Client: The target is the spore coat protein of Enterobius vermicularis, possibly one domain of it: MINQKYVDGCAATPAADCTCNINPVDLFLNFAVTGPTTDANGCDSYTATCTCTAGNTNCQVQLFDAVALGGNNVGNVPFTGTLTMTVTCPPGSDGLFFRGTLTSGATSTTINNFMSANCVNA
The starting antibody Fv, numbered sequentially along each chain, is: VH: DVQLVESGGGLVQPGGSRKLSCAASGFTFSDYDMHWVRQAPEMGLEWVAYIDSDGNMKYYGDTVKGRFTISRDNPKNTLFLQMTSLRSEDTAMYYCARGLSSSDSRGGFMEYWGQGTSVTVSS VL: NIMLTQSPSSLAVSAGERVTMSCKSTQSLSNYDGSQNYFAWYQQKPGQSPKLLIYWASTRASGVPDRFTGSGSGTDFTLTINSVQPEDLAVYYCHQVLIGSTFGGGTKLEIK

A model of the two together, with the target as the first chain:
């Protein structure tokens, strides 16, 4: 039986399950990963950072679905300078699939349903 | 025909180092993800390491992380496993294995396996 | 970390019989929409290297006879050999590739 959590409110509603049950540190290659911390909603959050070496022109973050070992690519995010990815496990993911918000300068994009990532600094 | 031939095994003392090689032929080596898997005497299979076709992504089993390094030399069609800080529990037959495909999510499934090379860690 | 538990650890049957063996995962092995399961079965005959039998839980690898059938999803997977042949004497291993790579402990099949 799956555990249910209740939040304060006018009706009995199970708390959203937003705990991450996999650790991105070993699955996100060539990132500096910190966390987990607790965000404003009480959910696990990680910060993953990668840096494009000055002069490199092909820096990108590659994100892969549920197969870390050569899985399907679900996103390529090119960047310059520093890219920061905020990583959460949304409700309904069972803590196994990440949601990432990737920010580089003024550009921001969101990728869902990935399990691994690689920072390409080339 | 696809062939994978492991070499470099043998007897080594605890704390020692050993570099295994896997020579690949019969396919375009640089198109495929590769693995090392080991099997202790009379035991089951234990995945050791993974490397993607370009050598950019590497993953390791928990028992070898920090001690073993997987690498590849695509021009020479050769996969390597550098083992350091060897322990008695590293005694096993070491197989190299080719992923099913590098162009999709099938690269984690191991279609072709070599015959293995034996490593014995004993004083 | 994902653990795979195979049952039974061993069994012995007569040729022609149907065999079923199980693999259970501590976590679901399916992708987000449930369309794929990151799961495989391997066969290792005595003195030989392992051989891929089934991938994506139910897809037979090339050259694998149709008496081998993989089924299941999520956390529960089954390998069935519809009419066991003498050459099916082997240890069978389940395998997950969702997070890293993990093998089960194996099921040893013997022919009486």
């Amino acid at each position: 039986m799956i555990n249910q959590k209740y939040v304060d409110g006018c009706a009995a509603t199970p708390a959203a399950d937003c705990t991450c049950n996999i650790n991105p540190v070993d699955l996100f290659l060539n990132f500096a990963v910190t966390g987990p911390t607790t965000d404003a909603n009480g959910c696990d959050s990680y910060t993953a950072t990668c840096t494009c070496t000055a002069g490199n022109t092909n820096c990108q973050v590659q994100l892969f679905d549920a197969v870390a070992l050569g899985g399907n690519n679900v996103g390529n995010v090119p960047f310059t300078g520093t890219l920061t990815m905020t990583v959460t496990c949304p409700p309904g993911s069972d803590g196994l699939f990440f949601r990432g918000t990737l920010t580089s300068g003024a550009t921001s994009t969101t990728i869902n349903n990935f399990m691994s990532a690689n920072c390409v600094n080339a | 025909d696809v062939q994978l031939v492991e070499s470099g095994g043998g007897l080594v003392q605890p704390g020692g180092s050993r570099k295994l090689s896997c020579a690949a032929s019969g396919f375009t080596f640089s198109d495929y993800d590769m693995h090392w898997v080991r099997q202790a005497p009379e035991m089951g299979l234990e995945w050791v390491a993974y490397i993607d076709s370009d050598g950019n992504m590497k993953y390791y089993g928990d028992t070898v992380k920090g001690r073993f390094t997987i690498s590849r030399d695509n021009p020479k069609n050769t996969l390597f496993l550098q083992m350091t800080s060897l322990r008695s529990e590293d005694t096993a037959m070491y197989y190299c294995a080719r992923g099913l495909s590098s162009s999709d999510s099938r690269g984690g499934f191991m279609e072709y396996w070599g015959q293995g090379t034996s490593v014995t860690v004993s004083s | 970390n994902i653990m795979l538990t195979q049952s039974p650890s061993s069994l012995a049957v007569s040729a022609g019989e149907r065999v079923t063996m199980s693999c259970k995962s501590t976590q679901s092995l399916s992708n987000y929409d449930g369309s794929q399961n990151y799961f495989a079965w391997y066969q290792q005959k005595p003195g030989q290297s392992p051989k891929l039998l089934i991938y994506w839980a139910s897809t037979r690898a090339s050259g694998v006879p149709d008496r081998f059938t993989g089924s299941g999803s999520g956390t529960d997977f089954t390998l069935t050999i519809n009419s066991v042949q003498p050459e099916d004497l082997a240890v069978y291993y389940c395998h997950q590739v969702l997070i890293g790579s993990t093998f089960g402990g194996g099921t040893k099949l013997e022919i009486k």

Consultant: All structures and outcomes here are computed from predicted complexes, not measured.

Client: Suppose VH Y50L and VL Y38D are introduced. What happens to binding?

Consultant: It is predicted to weaken. VH Tyr50 in CDR-H2 rests against target Leu69, while VL Tyr38 in CDR-L1 hydrogen-bonds to target Asp65. An aspartate there might repel Asp65, but the variant cannot be docked reliably, so its contacts are unknown.

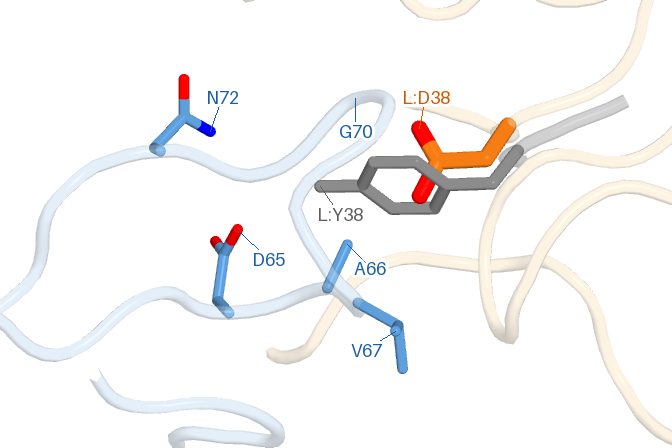
VL Y38D near target Asp65 and Ala66, with the old side chain gray, the new one orange and the target blue. In every panel, a dashed line is a polar contact in that particular model; the text goes by what most predictions agree on, which may be fewer bonds.

Client: Do VH G107R and VL L98V impair binding?

Consultant: Yes, severely, by prediction. VH Gly107 in CDR-H3 grazes target Leu69, and VL Leu98 in CDR-L3 meets target Met115. Arginine may crowd the loop and valine may fall short, though again no dependable structure emerges.

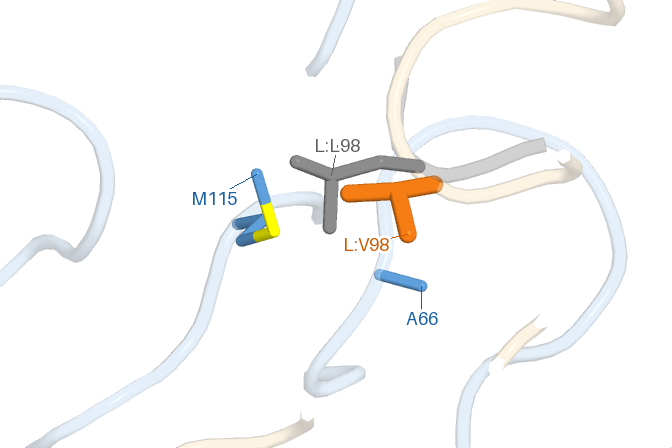
VL L98V with target Ala66 and Met115.

Client: Do VL I99M and G100H make a better binder?

Consultant: Yes, in the prediction, so this becomes the baseline. In CDR-L3, Met99 keeps isoleucine's contact with target Ile22 and trades Met115 for Leu27 and Val67, which His100 also brushes. Together they may cover this hydrophobic patch more fully.

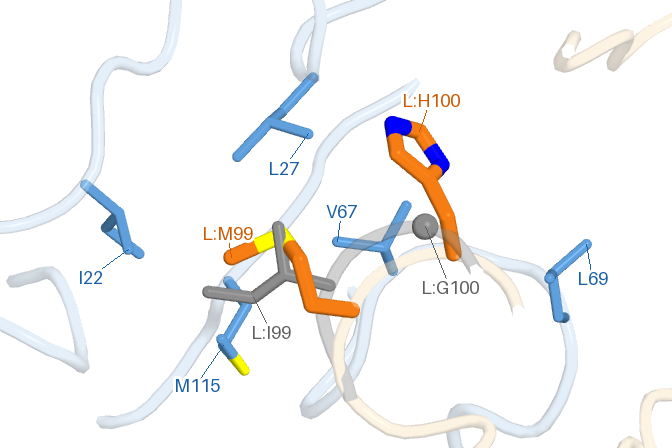
VL I99M and G100H with target Ile22, Leu27, Val67 and Met115.

Client: Would VH Y59W with VL S101D outcompete the baseline?

Consultant: No, it is expected to lose. VH Tyr59 in CDR-H2 hydrogen-bonds to the backbone of target Leu27. Tryptophan touches more residues but loses that bond, and VL Asp101 presses a charge against hydrophobic target Leu69. Either could be costly.

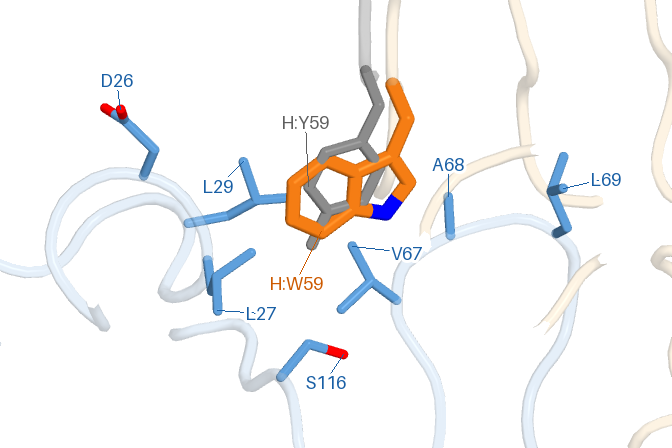
VH Y59W with target Leu27, Leu29 and Ser116.

Client: Suppose we make VH M57Q and VL H100G?

Consultant: Predicted binding weakens. VH Met57 in CDR-H2 lies against target Leu29, Phe64, Ala68 and Asn118, whereas polar glutamine keeps only Leu29. VL Gly100 also gives up a light touch on target Leu27, so the cause may be shared.

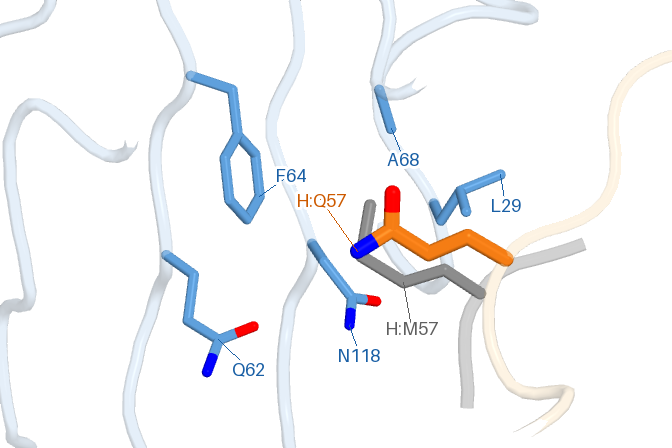
VH M57Q with target Leu29, Phe64, Ala68 and Asn118.

Client: Do VH D104S and VL Y32D impair binding?

Consultant: Yes, according to the model. In CDR-L1, VL Asp32 gains a hydrogen bond to target Asn113 but loses tyrosine's contact with target Phe97, plausibly a poor trade. VH position 104 only skims the target either way.

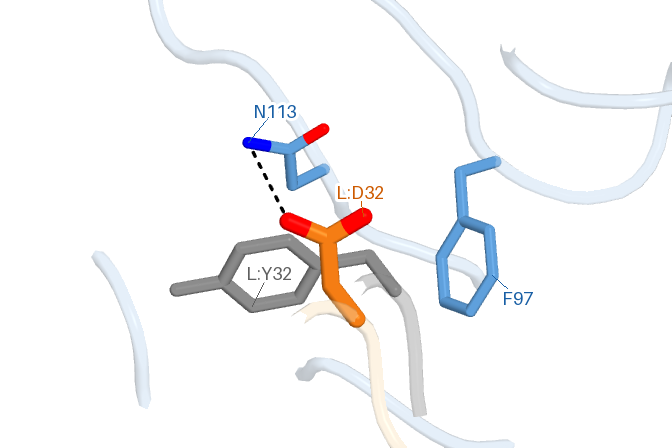
VL Y32D with target Phe97 and Asn113.

Client: Does VH Y50V make a better binder?

Consultant: Yes, predicted binding improves, and it is carried forward. Valine gives up tyrosine's hydrogen bond to the backbone of target Ala68 but keeps Leu69, which VH Asp33, Asp52 and Met57 now also contact. The smaller side chain seems to let that leucine settle into a pocket.

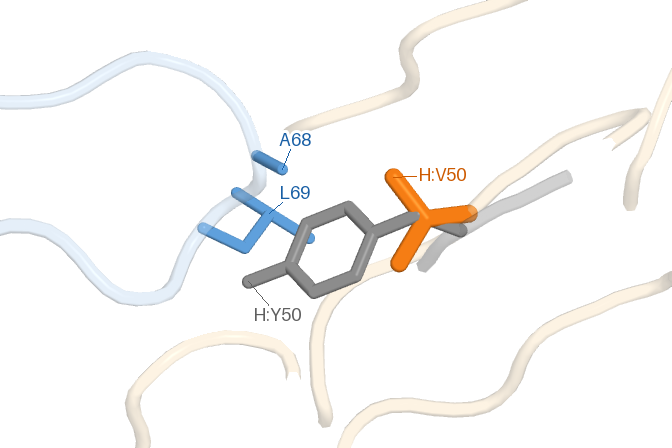
VH Y50V with target Ala68 and Leu69.

Client: Would VL N31E with L98M outcompete the baseline?

Consultant: No, it is predicted to lose. VL Glu31 brings a negative charge close to target Asp65, a likely repulsion. VL Met98 retains the backbone bond to target Val67 and the Met115 contact, while swapping Ala66 for Phe97.

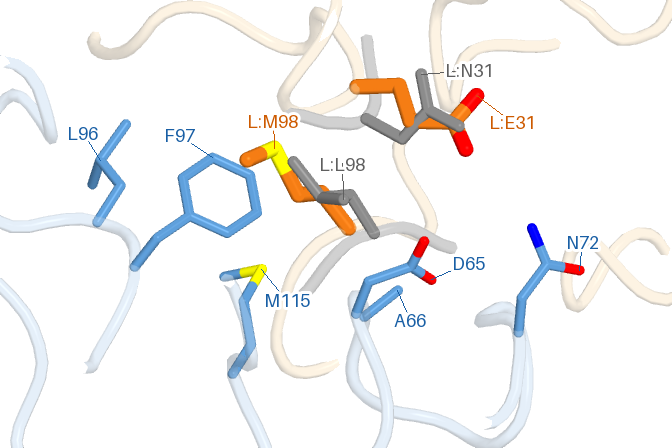
VL L98M and N31E with target Asp65, Ala66, Phe97 and Met115.

Client: Suppose VH V50Y and M57Y go in together?

Consultant: Modelled binding drops sharply. Both positions lose target Leu69, as do VH Asp33 and Asp52. VH Tyr57 gains a hydrogen bond to target Gln62 but loses Phe64, and VH Tyr59 loses its backbone bond. Two rings probably crowd the pocket.

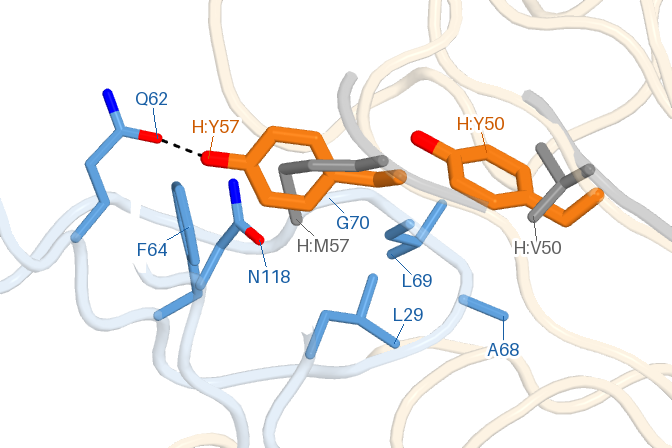
VH M57Y and V50Y with target Gln62, Phe64, Ala68 and Leu69.

Client: Do VH N56Y and VL N31F impair binding?

Consultant: Yes, in the prediction. VH position 56 stays peripheral, while VL Phe31 leans on target Asp65 and VL Tyr32 loses that contact. Covering a carboxylate with a nonpolar ring may outweigh the packing gained around target Ala68.

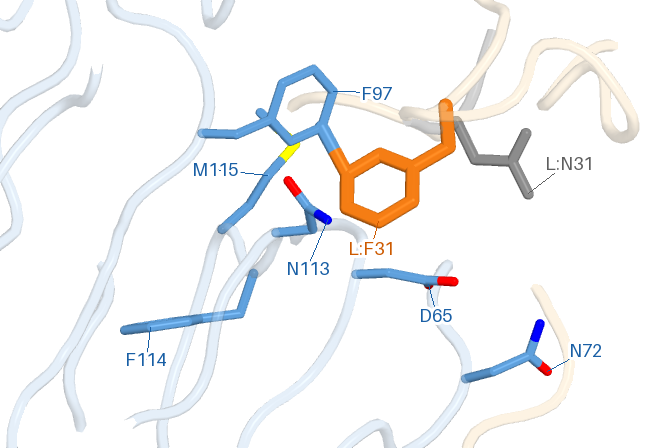
VL N31F with target Asp65 and Phe97.

Client: Do VL Y38F and V97Q make a better binder?

Consultant: No, predicted binding is about the same, and the baseline stays. VL Phe38 loses the hydrogen bond to target Asp65. VL Gln97 reaches target Gly70 and VH Ser105 gains a bond to target Asn72, which may compensate.

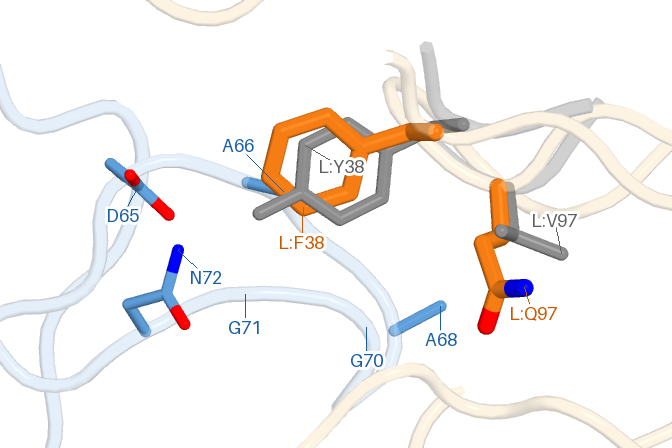
VL Y38F and V97Q with target Asp65, Ala66 and Gly70.

Client: Would VL Q36D with W56S outcompete the baseline?

Consultant: Probably not; they are predicted to be evenly matched, so neither edit is kept. VL Asp36 loses glutamine's hydrogen bond to target Asn72, suggesting that bond is dispensable. VL position 56 in CDR-L2 has no lasting target contact with either residue.

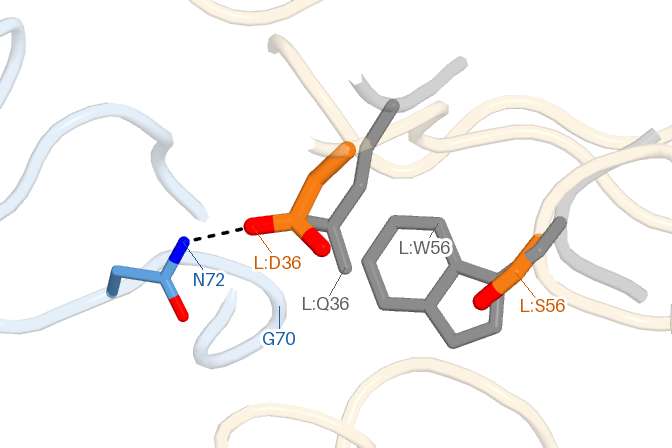
VL Q36D and W56S with target Gly70 and Asn72.

Client: Suppose we introduce VH D33N and VL S30D?

Consultant: Binding is predicted to improve, giving a new baseline. VH Asn33 in CDR-H1 still meets target Leu69, and a neutral amide plausibly suits that neighbor better than a charge. VH Trp47, Val50 and Tyr59 gain target Ala68. VL Asp30 loses serine's faint touch on target Phe97, and its share is unclear.

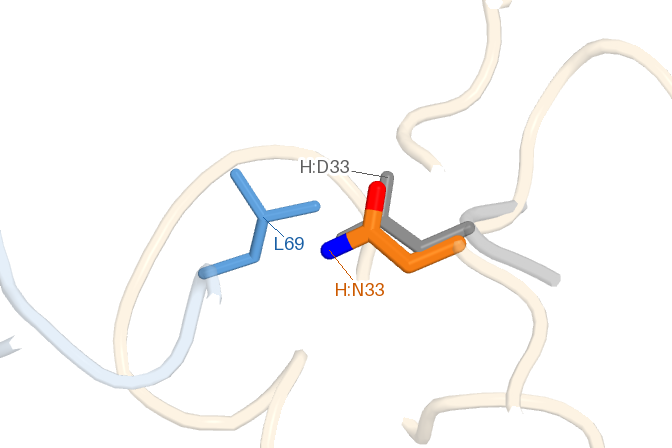
VH D33N with target Leu69.

Client: Do VL A61D and M99L impair binding?

Consultant: No, predicted binding improves, and both are kept. VL Leu99 meets target Ile22, Val67 and Met115, just as methionine does in the baseline, while VL position 61 stays off the interface. Leucine's lower flexibility might help, but the contacts don't explain the gain.

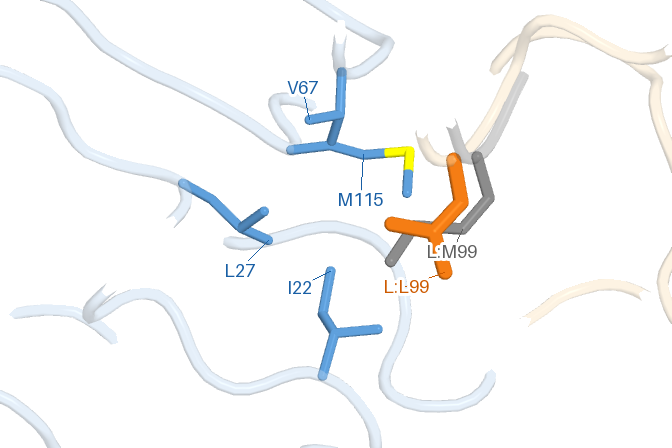
VL M99L with target Ile22, Val67 and Met115.

Client: Do VH Y59W and VL V97N make a better binder?

Consultant: No, a much worse one by prediction. Tryptophan again forfeits the bond to target Leu27, and VL Asn97 loses valine's contact with target Gly70. CDR-H3 also loses backbone-mediated bonds, from VH Gly108 to target Leu69 and VH Ser105 to target Asn72.

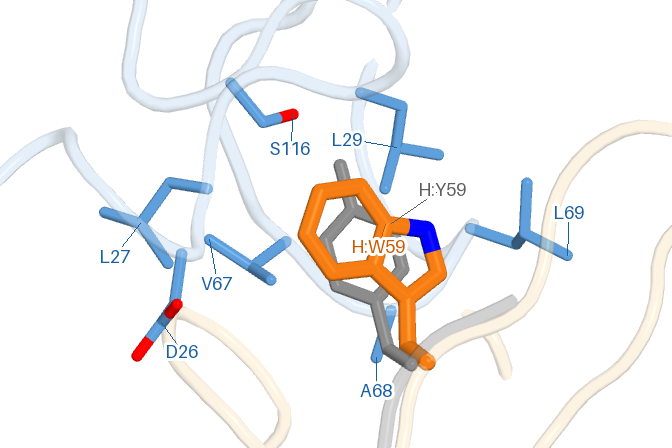
VH Y59W with target Leu27, Ala68 and Leu69.

Client: Would VH Y59H with VL V97I outcompete the baseline?

Consultant: No, it is expected to lose badly. VL Ile97 keeps target Gly70, but VH His59 loses target Ala68 and the Leu27 bond. Tyrosine's reach and hydroxyl seem important, though VH position 59 is never edited alone.

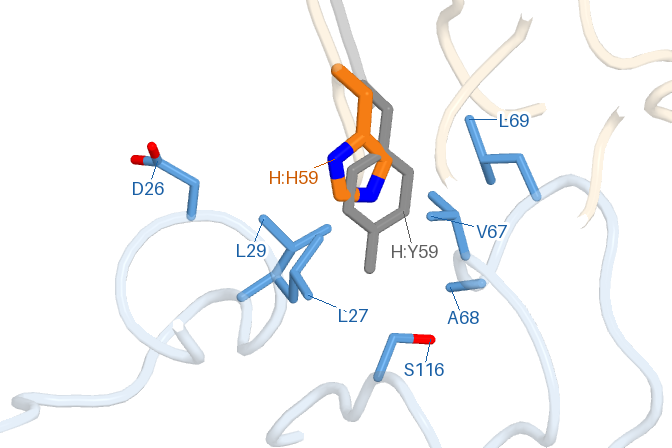
VH Y59H with target Leu27, Leu29 and Ala68.

Client: Suppose we make VL Y32S and V97L?

Consultant: Predicted binding falls steeply. VL Ser32 keeps target Phe97 and Asn113 but loses Asp65. VL Leu97 still meets target Gly70, yet the same CDR-H3 bonds disappear as with asparagine there, hinting that VL position 97 helps seat that loop.

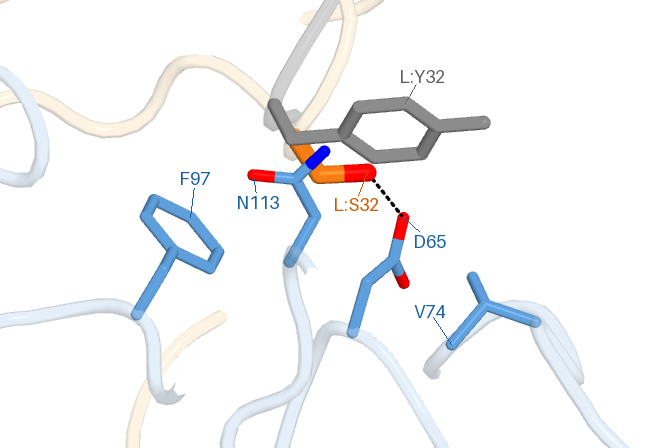
VL Y32S with target Asp65, Phe97 and Asn113.

Client: Which design is best overall?

Consultant: The one with VH D33N and Y50V plus VL S30D, A61D, I99L and G100H. It is predicted to bind far better than the start, with a confidently modelled interface: VH: DVQLVESGGGLVQPGGSRKLSCAASGFTFSDYNMHWVRQAPEMGLEWVAVIDSDGNMKYYGDTVKGRFTISRDNPKNTLFLQMTSLRSEDTAMYYCARGLSSSDSRGGFMEYWGQGTSVTVSS VL: NIMLTQSPSSLAVSAGERVTMSCKSTQSLDNYDGSQNYFAWYQQKPGQSPKLLIYWASTRDSGVPDRFTGSGSGTDFTLTINSVQPEDLAVYYCHQVLLHSTFGGGTKLEIK

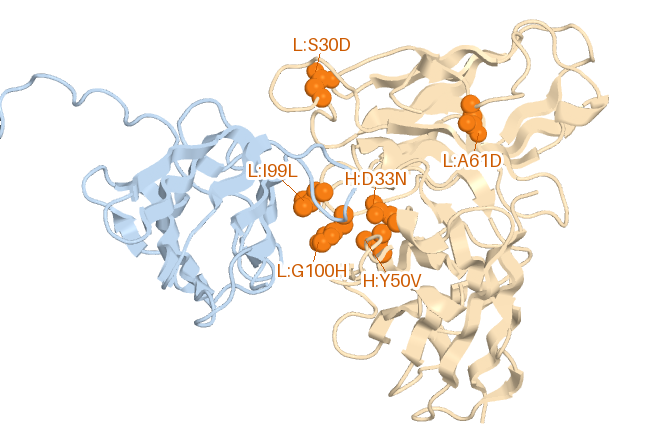
The final complex, with the target pale blue, the binder pale orange and the changed side chains as orange spheres.

Client: What does this target want from a binder?

Consultant: The predictions favor enclosing its loop from Asp65 to Asn72, especially Leu69. That means compact valine at VH 50, the only edit tested alone, with neutral Asn33 and flexible Met57 nearby. VH Tyr59 bonds to the backbone of target Leu27, VH Lys65 pairs with target Asp26, and CDR-H3 grips the loop through backbone bonds.

On VL, they favor leucines at 98 and 99 for the hydrophobic patch of target Ile22, Val67 and Met115, with His100 alongside. Val97 sits against target Gly70, and Tyr32 and Tyr38 flank target Asp65.

They disfavor negative charge near target Asp65, paired aromatic rings at VH 50 and 57, and extra contacts bought by losing the bond from VH Tyr59. Since most edits come in pairs, these individual preferences remain inferences.